Client: How does a nanobody grip a mostly helical surface where aromatic and aliphatic side chains lie among charges and a histidine? The target is a cyclic-phosphate processing Receiver domain-containing protein from a marine sediment metagenome.

Target sequence: MLKIYLDDIRTPPDSSWLVVRSVEDFKERILSASVPISALSFDHDLGDKVPDGYDATKWFVEYAMDNEEIAQNLKIVIAHSDNTPGRENIAAYFESARAHSVFNDDLIIERSPAMLNNRASK

Starting nanobody: DVQLVESGGGLVQPGGSLRLSCAASGDVFIIVFSGWYRQAPGKQRELVATILPSGSTKYADSVKGRFTISRDNAKNTVYLQMNSLRPEDTAVYYCNAVIEGPDYRLRDYWGQGTLVTVSS

Modelled complex:
Amino acid sequence: MLKIYLDDIRTPPDSSWLVVRSVEDFKERILSASVPISALSFDHDLGDKVPDGYDATKWFVEYAMDNEEIAQNLKIVIAHSDNTPGRENIAAYFESARAHSVFNDDLIIERSPAMLNNRASK
Amino acid sequence: DVQLVESGGGLVQPGGSLRLSCAASGDVFIIVFSGWYRQAPGKQRELVATILPSGSTKYADSVKGRFTISRDNAKNTVYLQMNSLRPEDTAVYYCNAVIEGPDYRLRDYWGQGTLVTVSS
């Protein structure tokens, strides 16, 4: 099972996550995955004048809509951005997609800003 | 604000067809998810069909091959073509739209519903 962490700067909470640093890399890893993807974690801000985590979210939902196996394998999405409006947009987009049966009803969607995870590790 | 208005419901015999329309009016910015739900008396509301801006669609198994969802982005209108209607299709049909505002916030809107009765 593959877990993908999209962030241009941060490292993930543990080594079980595959890190991608851009929307382009995110797409490439999703499209080339040879094992099921069970978890995604999104930052919003990925650099100046480049696609952001909300762009990645919209792309992934479209891809999952056309690829039912991808949609069914996903178990959890985490919006880990410290950008509060960006985090909410990502999470709300997945919540809307779940309500419209793009994903299983049991898909877990979490709002877990990275700075709060730092506090939890202490 | 945004208002969704359904039309096209009515009484039809089994095997007949109806076309439902859902027009969005008001401060419509970007419609992200559009769909049709239905609720028969005493039952929970259920998804019938969903359409994304790209034109990708998803249908409930009970309506696959008989119903077609489509959208006209220029008119902010979503359609449900219902063919080969059966008595079990009898329900109030509600349109739903998730709309992204200029502030990027997503808001969920529902129509008042239109009654479809399939009866011999």

Consultant: It has to cover the greasy parts while giving the polar groups suitable partners. Every structure and outcome here is a model's prediction, not a laboratory measurement. Residues are numbered sequentially along each chain, without an antibody numbering scheme.

Client: Take the nanobody with serine in place of Thr50 and aspartate in place of Glu100. Is this variant a stronger binder?

Consultant: No, it is predicted to be weaker. Both shorter side chains keep their partners: CDR2 position 50 touches target His100, and CDR3 position 100 hydrogen-bonds to target Tyr54. Binder Lys58 loses touch with target Ser101, but the contacts explain little. The start remains the running best.

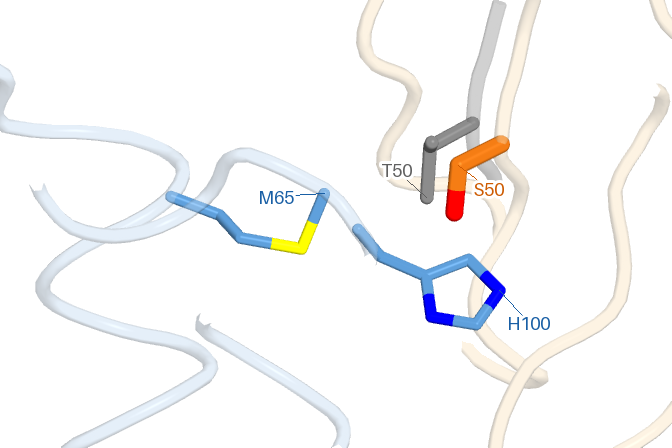
Serine in place of Thr50 near target Met65 and His100, with the old side chain gray, the new one orange and target residues blue. Each close-up shows one of several predicted models, with close polar atoms joined by dashes; the description keeps to bonds found in a majority of the models.

Client: With asparagine in place of Ser54 and serine in place of Arg105, does it still hold on as well?

Consultant: Yes, and even better in the prediction. CDR2 position 54 trades a hydrogen bond to target Glu62 for packing, while CDR3 position 105 still only grazes target Asn89. Binder Glu100 gains a salt bridge to target Lys58, which may help. Neither edit can be credited alone, and both carry forward.

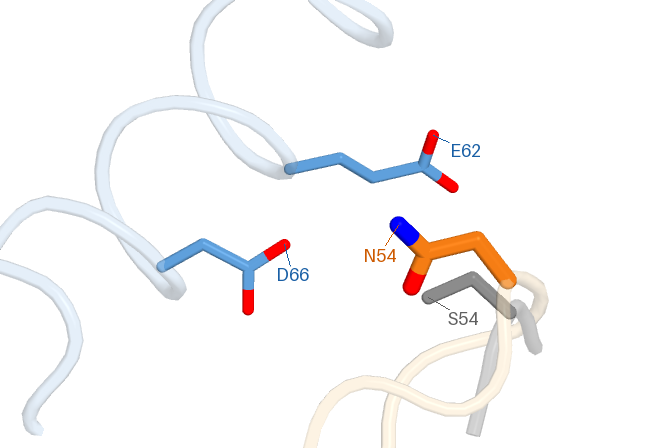
Asparagine in place of Ser54, with target Glu62 and Asp66.

Client: Rank glycine in place of Tyr104 plus arginine in place of Ser105 against the running best. Which binds more strongly?

Consultant: The running best is predicted to. In CDR3, Tyr104 lies against target Tyr54 and Asn89, whereas glycine only brushes Asn89, as does either residue at 105. The salt bridge to target Lys58 disappears, so it may be sensitive to changes in this loop.

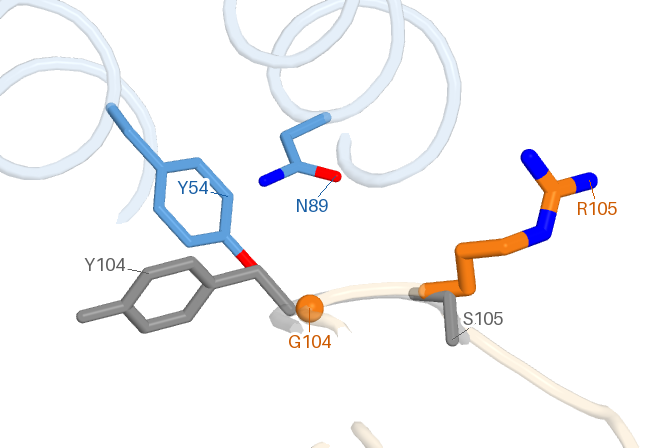
Glycine in place of Tyr104 and arginine in place of Ser105, with target Tyr54 and Asn89.

Client: Do lysine in place of Leu52 and serine in place of Glu100 make a stronger binder?

Consultant: No, a far weaker one by prediction, with no reliable placement on the target. In CDR2, Leu52 normally covers target Glu62 and Met65, and a charge may suit that methionine poorly. Serine also cannot replace Glu100's salt bridge. Either loss could matter.

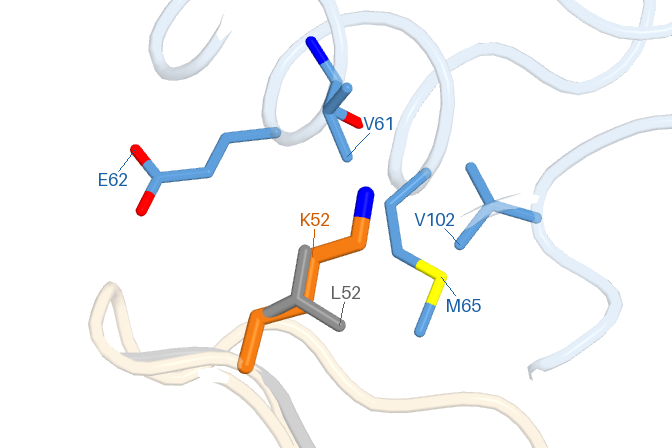
Lysine in place of Leu52, laid onto the earlier design's pose, with target Val61, Glu62, Met65 and Val102.

Client: Does the grip hold with aspartate in place of Asn96?

Consultant: Yes, and it is predicted to be far better. This CDR3 residue keeps its hydrogen bond to target His100 and now also packs against it. The two side chains are similar in size, so charge is the likely cause: a carboxylate is a strong acceptor for histidine, especially if the ring is protonated. The edit carries forward.

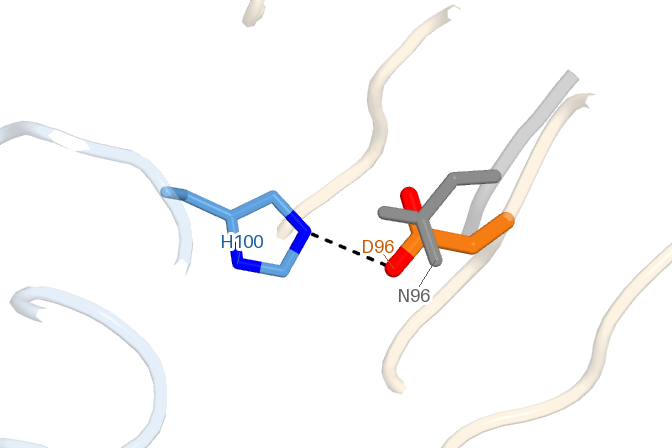
Aspartate in place of Asn96, with target His100.

Client: Which binds more strongly, the running best or a variant with glutamine in place of Phe33?

Consultant: The running best, according to the model. This CDR1 ring touches target Val61, Tyr93, Ser96, Ala97 and His100. Glutamine hydrogen-bonds to that serine and still touches the histidine, but gives up the other three. The new bond, even with binder Leu52 reaching target Val102, apparently cannot repay the lost hydrophobic contact.

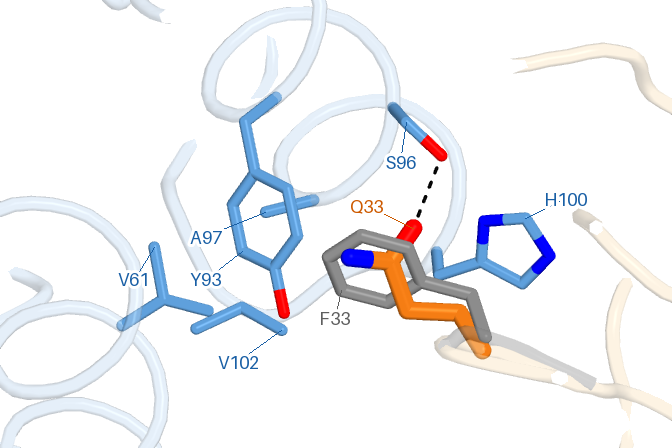
Glutamine in place of Phe33, with target Val61, Tyr93, Ser96, Ala97 and His100.

Client: Is binding stronger with phenylalanine in place of Leu52 and tryptophan in place of Tyr104?

Consultant: No, it is predicted to be far weaker. Phenylalanine keeps target Met65 and reaches Val102, but leaves Val61 and Glu62. Tryptophan only skims target Tyr54. Binder Ser56 and Lys58 also come off the methionine, and Asp96 stops packing against target His100, suggesting that extra bulk disturbs the fit.

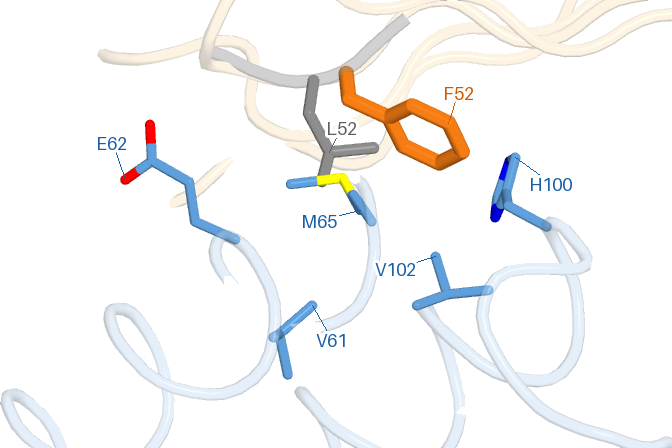
Phenylalanine in place of Leu52, with target Val61, Glu62, Met65 and Val102.

Client: With glutamate in place of both Phe33 and Asp103, does it hold on as well?

Consultant: No, the predicted hold is far poorer, and no dependable pose emerges. Asp103 in CDR3 has only marginal contact with target Asn89 to lose. I suspect the charge placed on Phe33's largely hydrophobic patch, though the pairing cannot prove it.

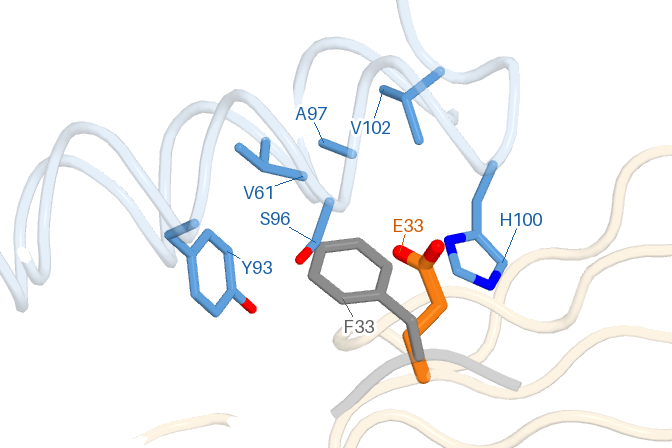
Glutamate in place of Phe33, laid onto the earlier design's pose, with target Val61, Tyr93, Ala97 and His100.

Client: How does glutamine in place of the binder's Lys58, with asparagine in place of Ser105, rank against the running best?

Consultant: The running best is expected to bind far more strongly. Glutamine at this CDR2 position still touches target Met65 but lacks lysine's hydrogen bond to the backbone of target Ser101. Binder Leu52 also loses target Val61. Position 105 remains peripheral, so lysine's reach and charged tip may be what is missed.

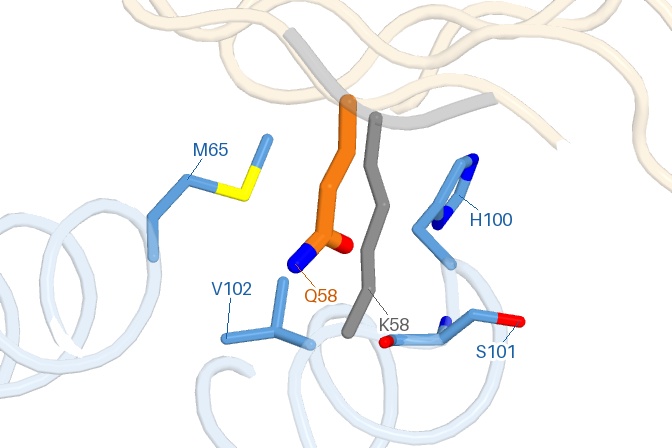
Glutamine in place of binder Lys58, with target Met65, His100, Ser101 and Val102.

Client: Do arginine in place of Val32 and tryptophan in place of Tyr104 strengthen binding?

Consultant: No, predicted binding is about the same, so the running best stays. In CDR1, arginine keeps valine's contact with target Tyr93 but brings a like charge near target Lys58. Tryptophan rests on target Tyr54 as tyrosine does. Its being tolerated here casts suspicion on Phe52 in the earlier pairing.

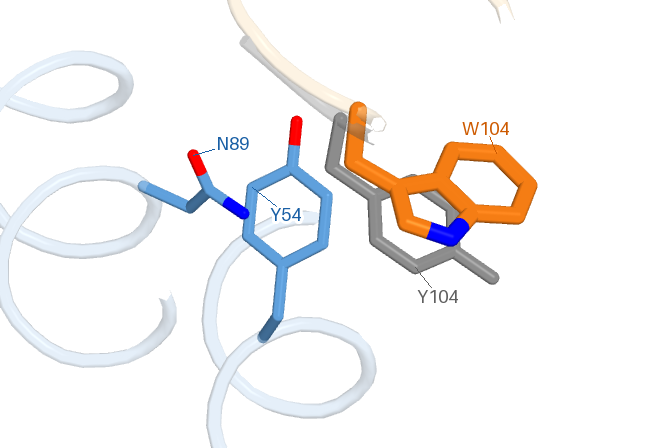
Tryptophan in place of Tyr104, with target Tyr54 and Asn89.

Client: Does the hold survive proline in place of Phe33 and isoleucine in place of Val98?

Consultant: No, it is modelled as far weaker, without a trustworthy pose. Val98 in CDR3 only lightly touches target Ser96 and His100. Proline cannot span the phenylalanine's patch and constrains the backbone, making it the likelier cause.

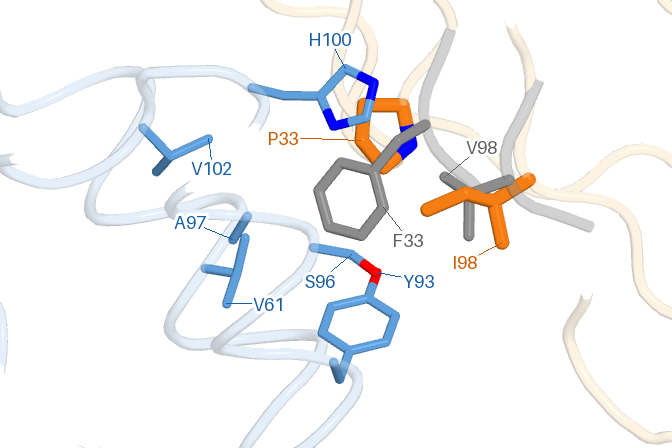
Proline in place of Phe33 and isoleucine in place of Val98, laid onto the earlier design's pose, with target Tyr93, Ser96 and His100.

Client: Rank asparagine in place of Phe33 plus leucine in place of Glu100 against the running best.

Consultant: The running best is far stronger in the prediction, and the variant has no convincing placement. Asparagine is small and polar where the ring covers a broad surface. Leucine's side chain can neither hydrogen-bond to target Tyr54 nor pair with target Lys58. Both may contribute.

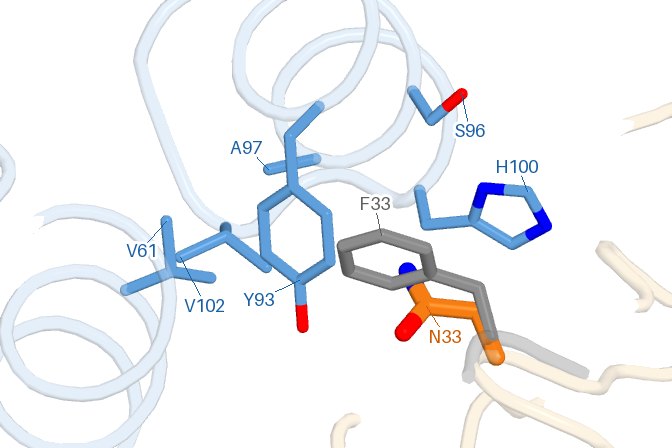
Asparagine in place of Phe33, laid onto the earlier design's pose, with target Val61, Tyr93, Ala97 and His100.

Client: Is a variant with alanine in place of Pro53 and glycine in place of Tyr104 a stronger binder?

Consultant: Yes, it is predicted to be stronger. Pro53 in CDR2 grazes target Glu62, while alanine makes no lasting contact. Glycine swaps ring packing on target Tyr54 for a backbone hydrogen bond to it, although binder Leu52 and Glu100 each lose some packing. The same glycine appears in a weaker variant alongside Arg105, so its value may depend on context. Both edits carry forward.

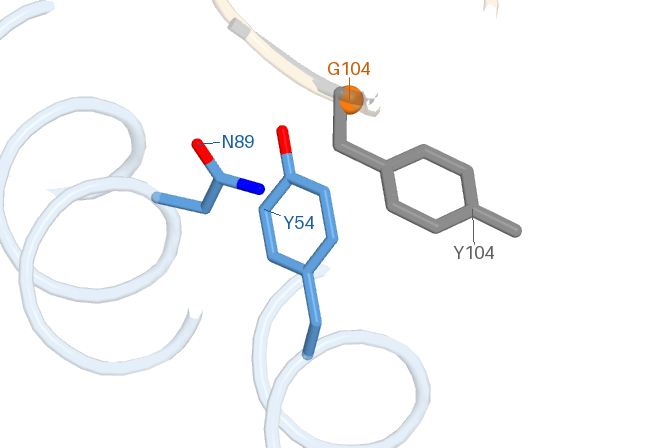
Glycine in place of Tyr104, with target Tyr54 and Asn89.

Client: With glutamine in place of Ser34 and tyrosine in place of Asn54, does it hold on as well?

Consultant: No, less well, the model suggests. CDR1 position 34 still just brushes target His100, and position 54 still lies against target Glu62. Binder Ser56 gains a hydrogen bond to that glutamate, but binder Glu100 loses its bond to target Tyr54. These trades give no clear explanation.

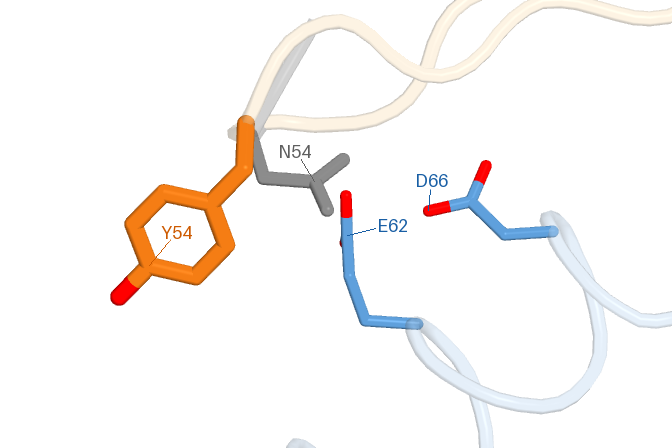
Tyrosine in place of Asn54, with target Glu62 and Asp66.

Client: Which is stronger, the running best or valine in place of Leu52 with asparagine in place of Asp96?

Consultant: The running best, by a wide predicted margin. Valine keeps target Met65 but loses Glu62. Asparagine retains the hydrogen bond to target His100 without the packing, undoing an edit that helps by itself. Binder Lys58 and Glu100 also lose hydrogen bonds, so the loosening seems to spread.

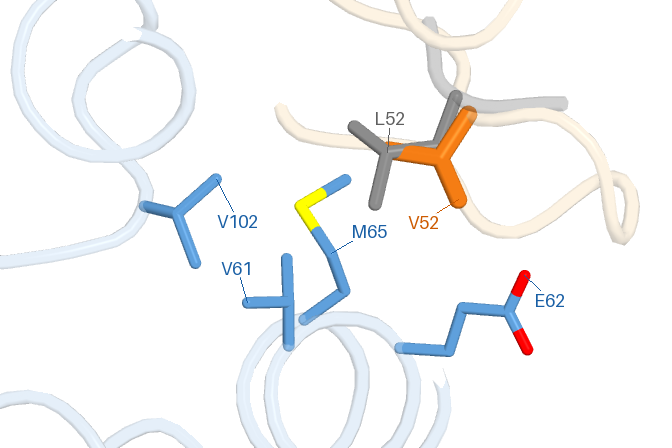
Valine in place of Leu52, with target Val61, Glu62, Met65 and Val102.

Client: Which design is best overall?

Consultant: The one that adds Ala53, Asn54, Asp96, Gly104 and Ser105 to the start. It is predicted to bind far better, with a confidently modelled interface.

Final nanobody: DVQLVESGGGLVQPGGSLRLSCAASGDVFIIVFSGWYRQAPGKQRELVATILANGSTKYADSVKGRFTISRDNAKNTVYLQMNSLRPEDTAVYYCDAVIEGPDGSLRDYWGQGTLVTVSS

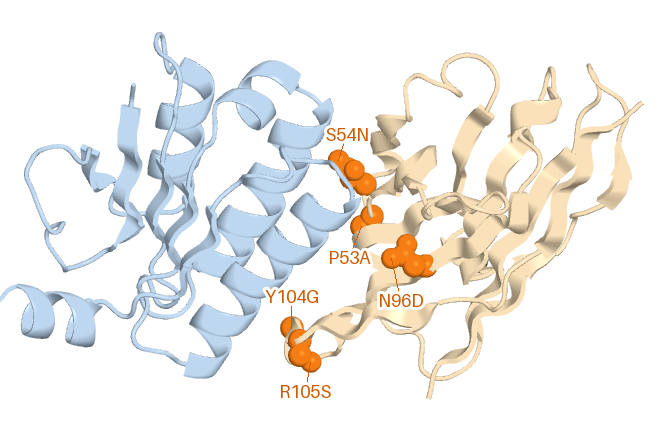
The whole final complex, with the target pale blue, the binder pale orange and side chains that differ from the start as orange spheres.

Client: What does this target want from a binder?

Consultant: The predictions favor a carboxylate at binder position 96 facing target His100, and phenylalanine at 33 covering the patch around target Val61, Tyr93 and Ala97. Those two have support from single edits.

Paired edits suggest keeping binder Leu52 over target Glu62 and Met65, binder Lys58 reaching the backbone of target Ser101, and binder Glu100 engaging target Tyr54 and Lys58. Position 104 can meet that tyrosine through either a ring or its backbone.

The predictions argue against polar residues or proline at 33 and against neutralizing 96. More tentatively, avoid resizing or charging 52, and shortening 100 or removing its charge.